Designing a minibinder against a Streptomyces helix-turn-helix regulator

The starting design is a helical minibinder of 94 residues that lies against a helix-turn-helix transcriptional regulator from Streptomyces, chiefly through its fourth helix. All structures here are computed, and every verdict on binding is a prediction drawn from a modelled interface, with nothing measured.

Target sequence: MGLAERRRAVGYSQETLAHLLGVDRTTVGRWESGRVFPQPPQRRGLANALGLSLDELDCLPLGSRRPLGARPRNPRHRESPTR

Starting design: SEYEELMEYLDELEKAVKEALKNGEGKKMLRLFIEAGERLIKYAKKKSAETAEDLKGFRKHIRKALENPESQRDYEQDSDYVLDMLREALEALQ

The two are predicted to dock like this:
């Protein structure tokens, strides 16, 4: 289940979710396509609106492409840079 | 190349951000991210107007965090995530 599917399951349109989070509807669309990632305060707001923990949010597929360089999107699931 | 120079800049940015966090300088961290956004916007304008606009949005929301302590803490807790966002934006312009 991806971000768009979770948003719909909770009952939000893109426009309603964008209004709740104080962003443009097109920003929500870009998150759902994986084109742009939510910034940390937007992640917290999005997780709250969708009834998810941040860890659960970070596990949702966003547009399905993995970044080059094989790094995960969620740094809380990566090994520490200081290792 | 300018791409490679910016990749090295982002490596140096990471060091500066971690030093600012170690010293309790969260606003300095935010200003470093804003400066990086400005550098990447200039490069993106040469390559992709769409990516340049996305980076302007990135910069705008970090500027708001300078005036919002809760948002500042969110950036402090997830600074590696923000560094990855900048790297991915630059890689997309390659």
């Amino acid at each position: 289940m991806g971000l768009a599917e979770r948003r719909r399951a909770v009952g939000y349109s893109q426009e309603t979710l964008a209004h709740l989070l104080g962003v443009d509807r097109t920003t929500v669309g870009r998150w759902e396509s994986g084109r742009v990632f939510p910034q940390p305060p937007q992640r917290r707001g999005l997780a709250n609106a969708l009834g998810l923990s941040l860890d659960e949010l970070d596990c949702l597929p966003l547009g399905s492409r993995r970044p080059l360089g094989a790094r995960p999107r969620n740094p809380r699931h990566r090994e520490s840079p200081t290792r | 190349s300018e791409y490679e120079e910016l990749m090295e800049y982002l490596d140096e940015l990471e060091k500066a951000v971690k030093e600012a966090l170690k010293n309790g300088e969260g606003k300095k961290m935010l200003r470093l991210f804003i400066e990086a956004g400005e550098r990447l916007i200039k490069y993106a304008k040469k390559k992709s107007a769409e990516t340049a606009e996305d980076l302007k949005g990135f910069r705008k929301h970090i500027r708001k965090a300078l005036e919002n302590p809760e948002s500042q803490r969110d950036y402090e807790q997830d600074s590696d995530y923000v560094l990855d966002m900048l790297r991915e934006a630059l890689e997309a312009l390659q």

Binder helix 4 runs across the target loop from Arg35 to Gln39 and the short helix from Pro40 to Arg44. Its Tyr75, Tyr81, Val82 and Met85 cover a patch formed by target Phe37, Gln39 and the neighbouring prolines, while its Glu70, Asp74 and Asp78 pair with target Arg43 or Arg44. From helix 3, binder Glu50 and Asp54 reach target Arg35. Each design below is made from the best so far, the incumbent, and compared with it.

The first design carries p.Thr51Ile, and the modelled interface is essentially unchanged. Neither side chain at this helix 3 position touches the target steadily, so the added hydrophobic surface finds no partner. The starting design remains the incumbent.

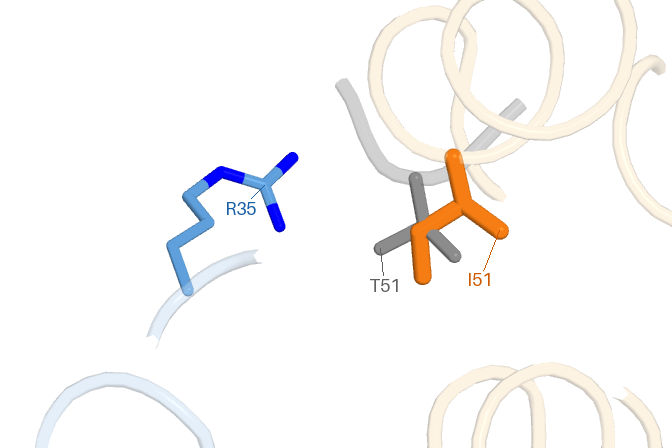
The p.Thr51Ile change near target Arg35, with the old side chain gray, the new one orange and target residues blue. The close-ups each come from a single predicted structure, whose polar contacts are dashed; the description keeps to bonds found in a majority of the models.

With p.Ala89Leu, in helix 4, the modelled interface improves. Alanine has no steady target contact, whereas the longer leucine reaches the ring of target Phe37, a natural partner for a hydrocarbon side chain. The pose also shifts: binder His61 meets target Gln39, and binder Asp78 and Glu88 gain salt bridges to target Arg44 and Arg71 respectively. Binder Asp74 and Tyr75 give up some packing. The benefit may come from both the new hydrophobic contact and the repositioning, and this design becomes the incumbent.

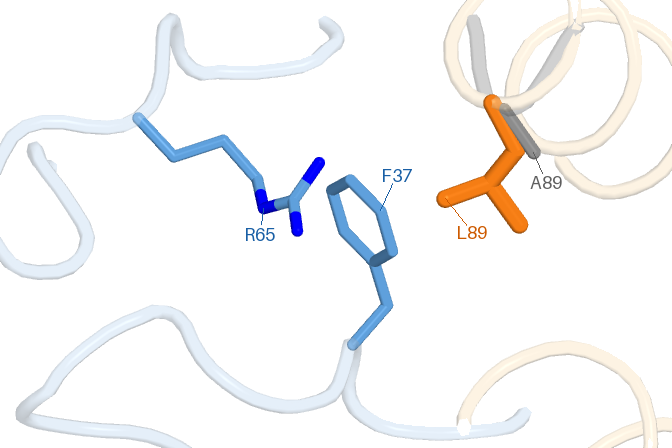
The p.Ala89Leu change with target Phe37 and Arg65, the old binder laid onto the new pose.

Next comes p.Tyr81Phe, and the modelled interface deteriorates sharply. In the incumbent, this helix 4 tyrosine hydrogen-bonds to the backbone of target Pro38 and rests against target Pro40, Arg43, Asp58 and Leu68. With phenylalanine, the binder cannot be placed with confidence. Only a hydroxyl has been removed, which suggests that its hydrogen bond helps to fix the binder in position. Tyr81 stays.

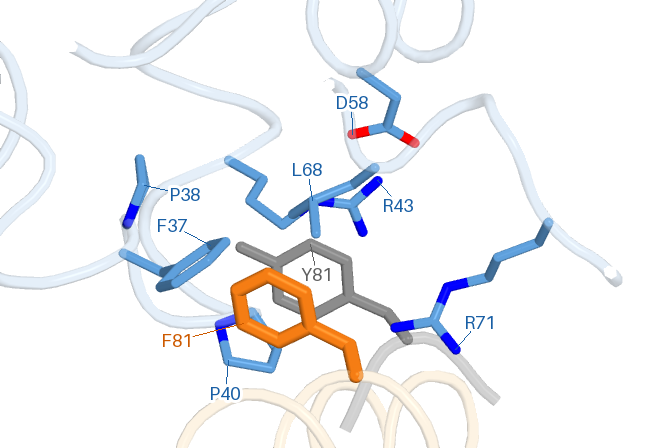
The p.Tyr81Phe change with target Phe37, Pro38, Pro40, Arg43, Asp58, Leu68 and Arg71.

At the same position, p.Tyr81Asp makes the modelled interface deteriorate. Aspartate forms salt bridges with target Arg43 and Arg73, but the backbone hydrogen bond and the ring's packing disappear. The pose moves, gaining contacts to target Gly22 and Gln39 while binder Gln77 and Asp78 lose their links to target Arg44. Complementary charge apparently cannot replace what tyrosine provides, and the change is dropped.

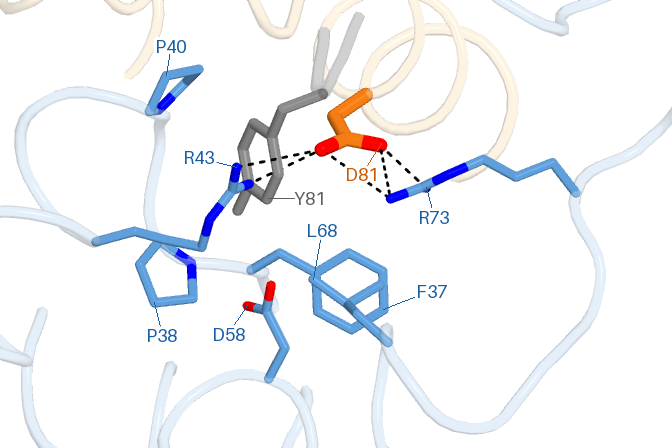
The p.Tyr81Asp change with target Phe37, Pro38, Pro40, Arg43, Asp58, Leu68 and Arg73.

Under p.Gln77Glu, also in helix 4, the modelled interface deteriorates. A hydrogen bond to target Arg44 becomes a salt bridge, which looks favourable, so the contacts do not explain the result. One possibility is that another negative charge is costly beside binder Asp74 and Asp78. Gln77 is retained.

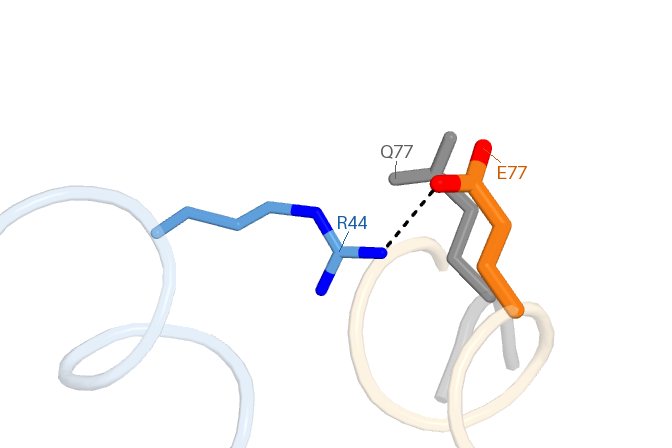
The p.Gln77Glu change beside target Arg44.

The change p.Tyr81Ile is tried, and the modelled interface deteriorates. Isoleucine keeps only the packing against target Arg43, and in the shifted pose binder Tyr75 replaces His61 against target Gln39. None of the three substitutes for Tyr81 preserves the bond to the target's Pro38 backbone, a plausible shared cause, although the contacts leave open why phenylalanine fares worst. The incumbent stands.

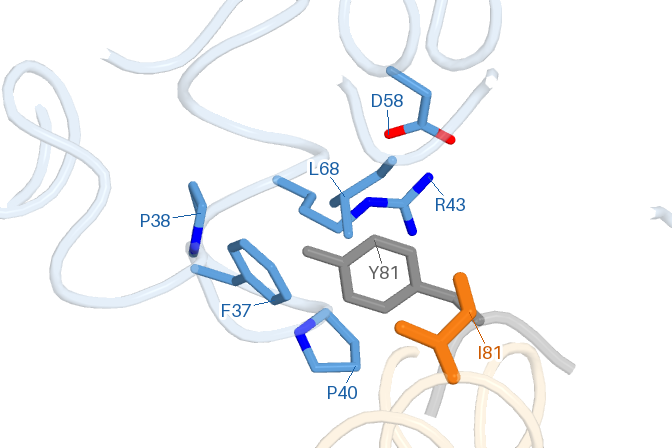
The p.Tyr81Ile change with target Phe37, Pro38, Pro40, Arg43, Asp58 and Leu68.

Further along helix 4, p.Glu88Val leaves the modelled interface about level. Glutamate lies against target Phe37 and Leu68 and forms salt bridges with target Arg66 and Arg71. Valine loses the charge pairing but touches Phe37, Leu68 and Arg71. The salt bridges therefore seem dispensable when nonpolar contact is maintained. With no gain, the change is not kept.

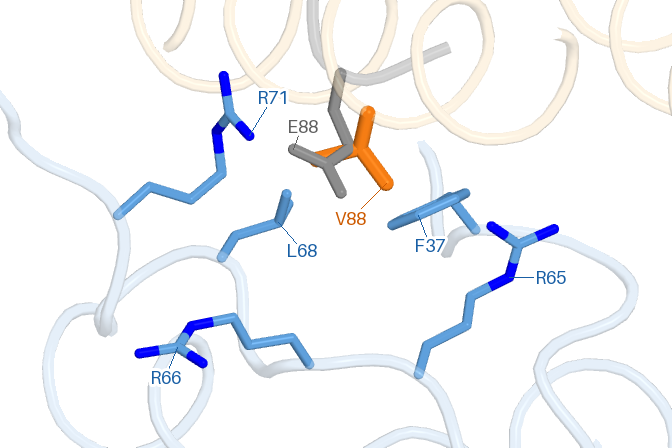
The p.Glu88Val change with target Phe37, Arg65, Arg66, Leu68 and Arg71.

When p.Glu91Asp is introduced, the modelled interface deteriorates. This helix 4 glutamate also pairs with target Arg66 and Arg71, whereas aspartate holds no steady contact. The charge is the same but the side chain is one methylene shorter, so reach is the likely problem. Glu91 remains.

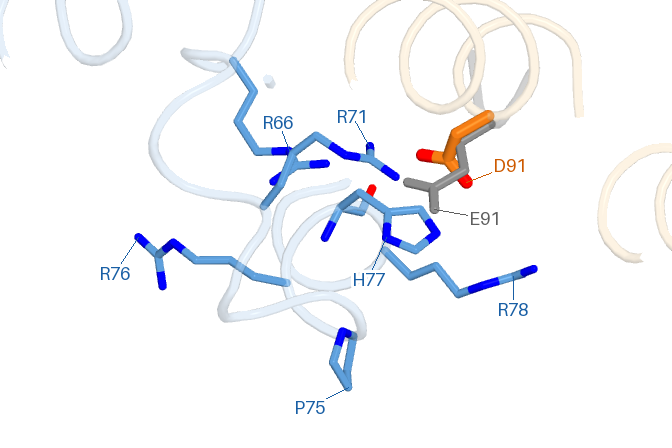
The p.Glu91Asp change with target Arg66, Arg71, Pro75, Arg76, His77 and Arg78.

In helix 1, p.Glu4Leu makes no appreciable difference to the modelled interface. Neither residue engages the target consistently, which probably explains why so large a chemical change matters so little. It is set aside.

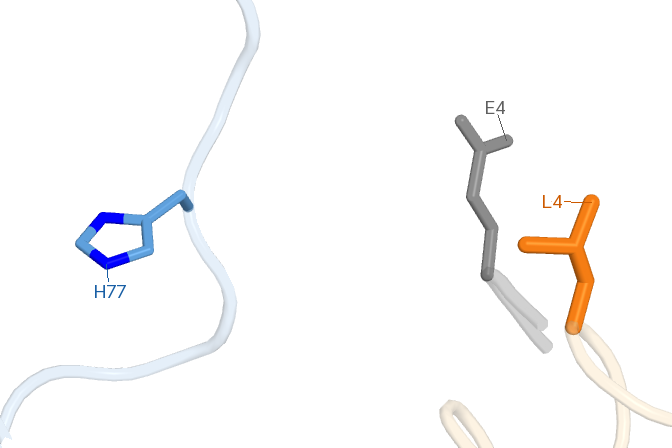
The p.Glu4Leu change near target His77.

With p.Glu88Thr, the modelled interface deteriorates. Threonine still touches target Leu68 but loses both Phe37 and the arginine salt bridges. Valine has nearly the same shape and also lacks those bridges, yet it keeps Phe37 and does no harm. The comparison points to nonpolar contact with that ring as the useful feature. The incumbent keeps Glu88.

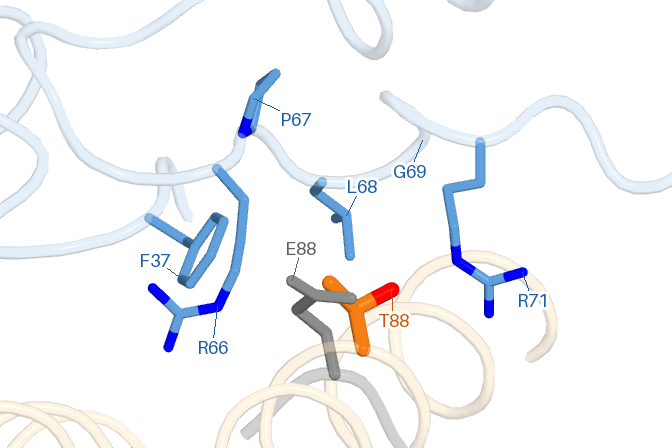
The p.Glu88Thr change with target Phe37, Arg66, Pro67, Leu68, Gly69 and Arg71.

Back in helix 1, the design bearing p.Met7Lys sees its modelled interface deteriorate. Methionine lies against target Arg76, while lysine has no lasting contact, and binder Tyr81 also loses its packing on target Pro40. A positive side chain is plausibly unwelcome near this arginine-rich tail, and the change is discarded.

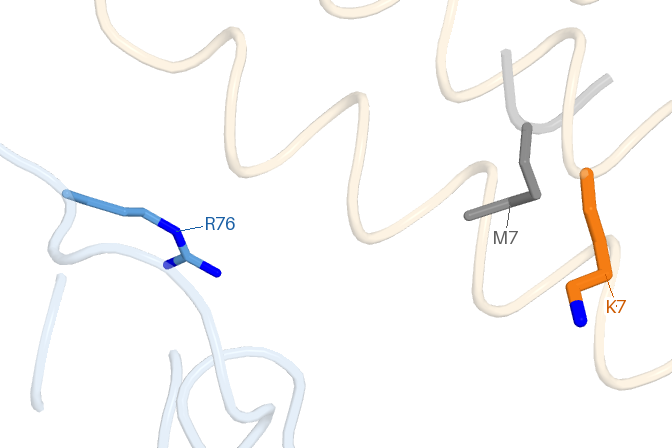
The p.Met7Lys change beside target Arg76.

For p.Met85Phe, in helix 4, the modelled interface deteriorates severely. Methionine sits against target Phe37, but with phenylalanine no reliable pose emerges. Pairing two aromatic rings may sound attractive, yet a flexible methionine can fit spaces that a rigid ring cannot. Crowding is a reasonable guess, with no dependable structure to confirm it. Met85 stays.

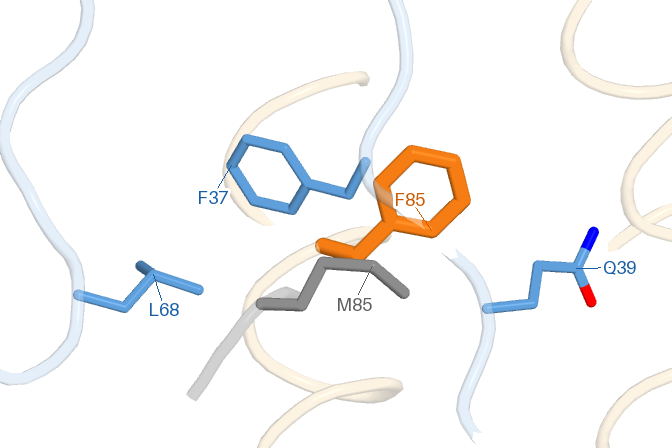
The p.Met85Phe change with target Phe37, Gln39 and Leu68.

The change p.Asp78Gln follows, and the modelled interface improves. In helix 4, aspartate touches target Pro40 and forms salt bridges with target Arg43 and Arg44. The longer, neutral glutamine keeps the Pro40 packing, reaches target Leu54, and hydrogen-bonds to both Arg43 and the Pro40 backbone. Its amide can donate a hydrogen bond as well as accept one, which may suit this site better than a carboxylate. As the pose adjusts, binder Glu70 and Asp74 settle against target Arg44, while binder Gln77 lets go of it. This design is the new incumbent.

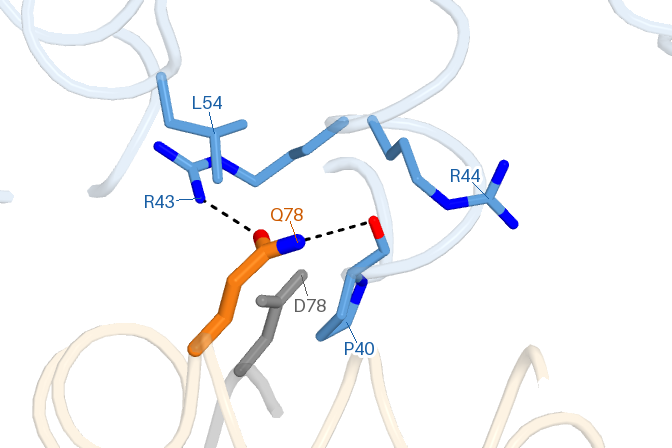
The p.Asp78Gln change with target Pro40, Arg43, Arg44 and Leu54.

On this background, p.Glu88Gln leaves the modelled interface much as it was. Glutamate now touches only target Phe37, and glutamine preserves that contact while adding one with target Arg66. This again suggests that covering the ring matters more than charge here. The change is not adopted.

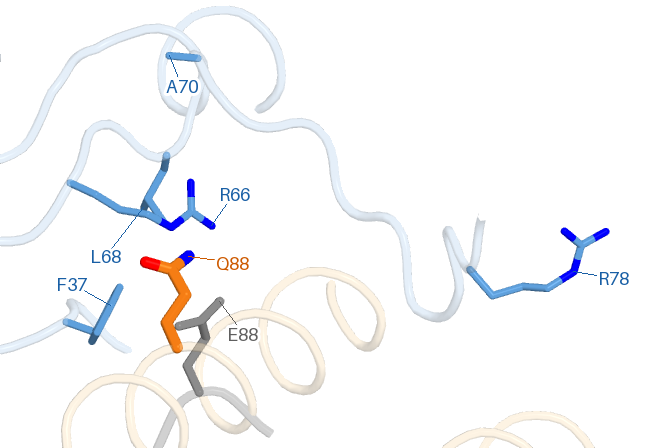
The p.Glu88Gln change with target Phe37, Arg66, Leu68, Ala70 and Arg78.

Tried in the current incumbent, p.Gln77Glu makes the modelled interface deteriorate. Glutamine now has no steady contact, and glutamate gains a salt bridge to target Arg44, but the pose shifts and binder Glu70 loses its own bridge and packing there. The acids may be competing for one arginine. On both backgrounds, adding an acid to an already acidic stretch is unfavourable, so Gln77 remains.

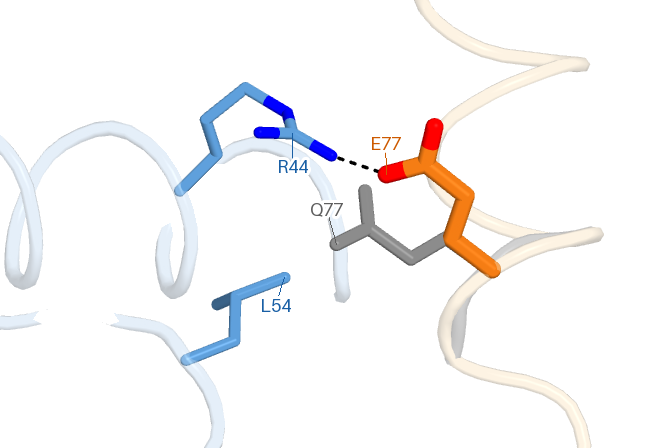
The p.Gln77Glu change with target Arg44 and Leu54, the old binder laid onto the new pose.

In helix 3, p.Asp54Glu is made, and the modelled interface improves. Aspartate only grazes target Arg35 and Val36. Glutamate rests against Val36, hydrogen-bonds to the backbone of target Phe37 and forms a salt bridge with target Arg65. The extra methylene seems to bring the same charge within reach of good partners, outweighing a lost contact between binder Tyr81 and target Pro38, whose hydrogen bond survives. The change is carried forward.

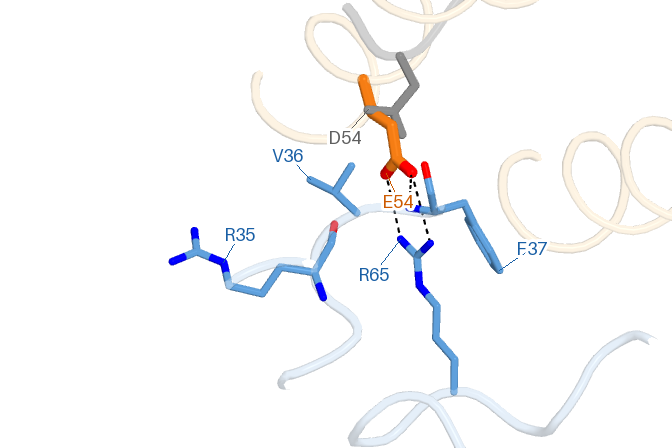
The p.Asp54Glu change with target Arg35, Val36, Phe37 and Arg65.

The best design overall is thus p.Asp54Glu + p.Asp78Gln + p.Ala89Leu. Its modelled interface is greatly improved over the start and is predicted with confidence.

Final design: SEYEELMEYLDELEKAVKEALKNGEGKKMLRLFIEAGERLIKYAKKKSAETAEELKGFRKHIRKALENPESQRDYEQQSDYVLDMLRELLEALQ

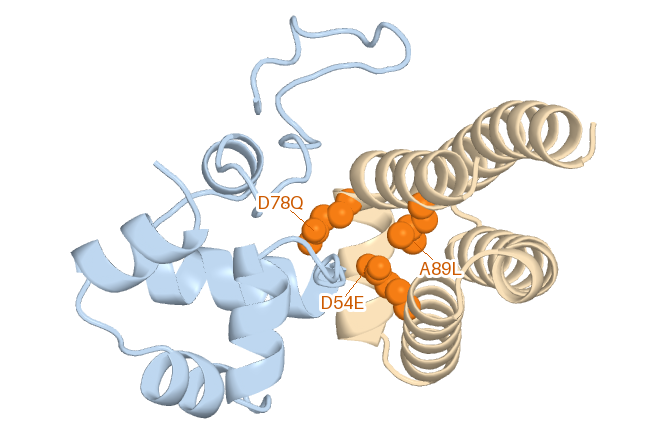
The whole final complex, with the target pale blue, the binder pale orange and the side chains that differ from the start as orange spheres.

For this target, the predictions favour a helix that covers Phe37 and the proline patch, secured by hydrogen bonds to the target backbone. On the binder, that means tyrosine at 81 for target Pro38, glutamine at 78 for target Pro40 and Arg43, and glutamate at 54 for the Phe37 backbone and Arg65. Target Phe37 is best surrounded by binder Met85, Leu89 and a residue at 88 that keeps contact with the ring, charged or not. Binder Tyr75 and Val82 cover the prolines, His61 and Tyr75 meet target Gln39, and Glu70 and Asp74 serve target Arg44, though these positions were not varied. The predictions disfavour replacing Tyr81, shortening Glu91, and placing phenylalanine at 85, threonine at 88, lysine at 7 or another acid at 77. Although the target is rich in arginine, a new salt bridge is no guarantee of a better modelled interface: reach and fit appear to count for more than charge alone.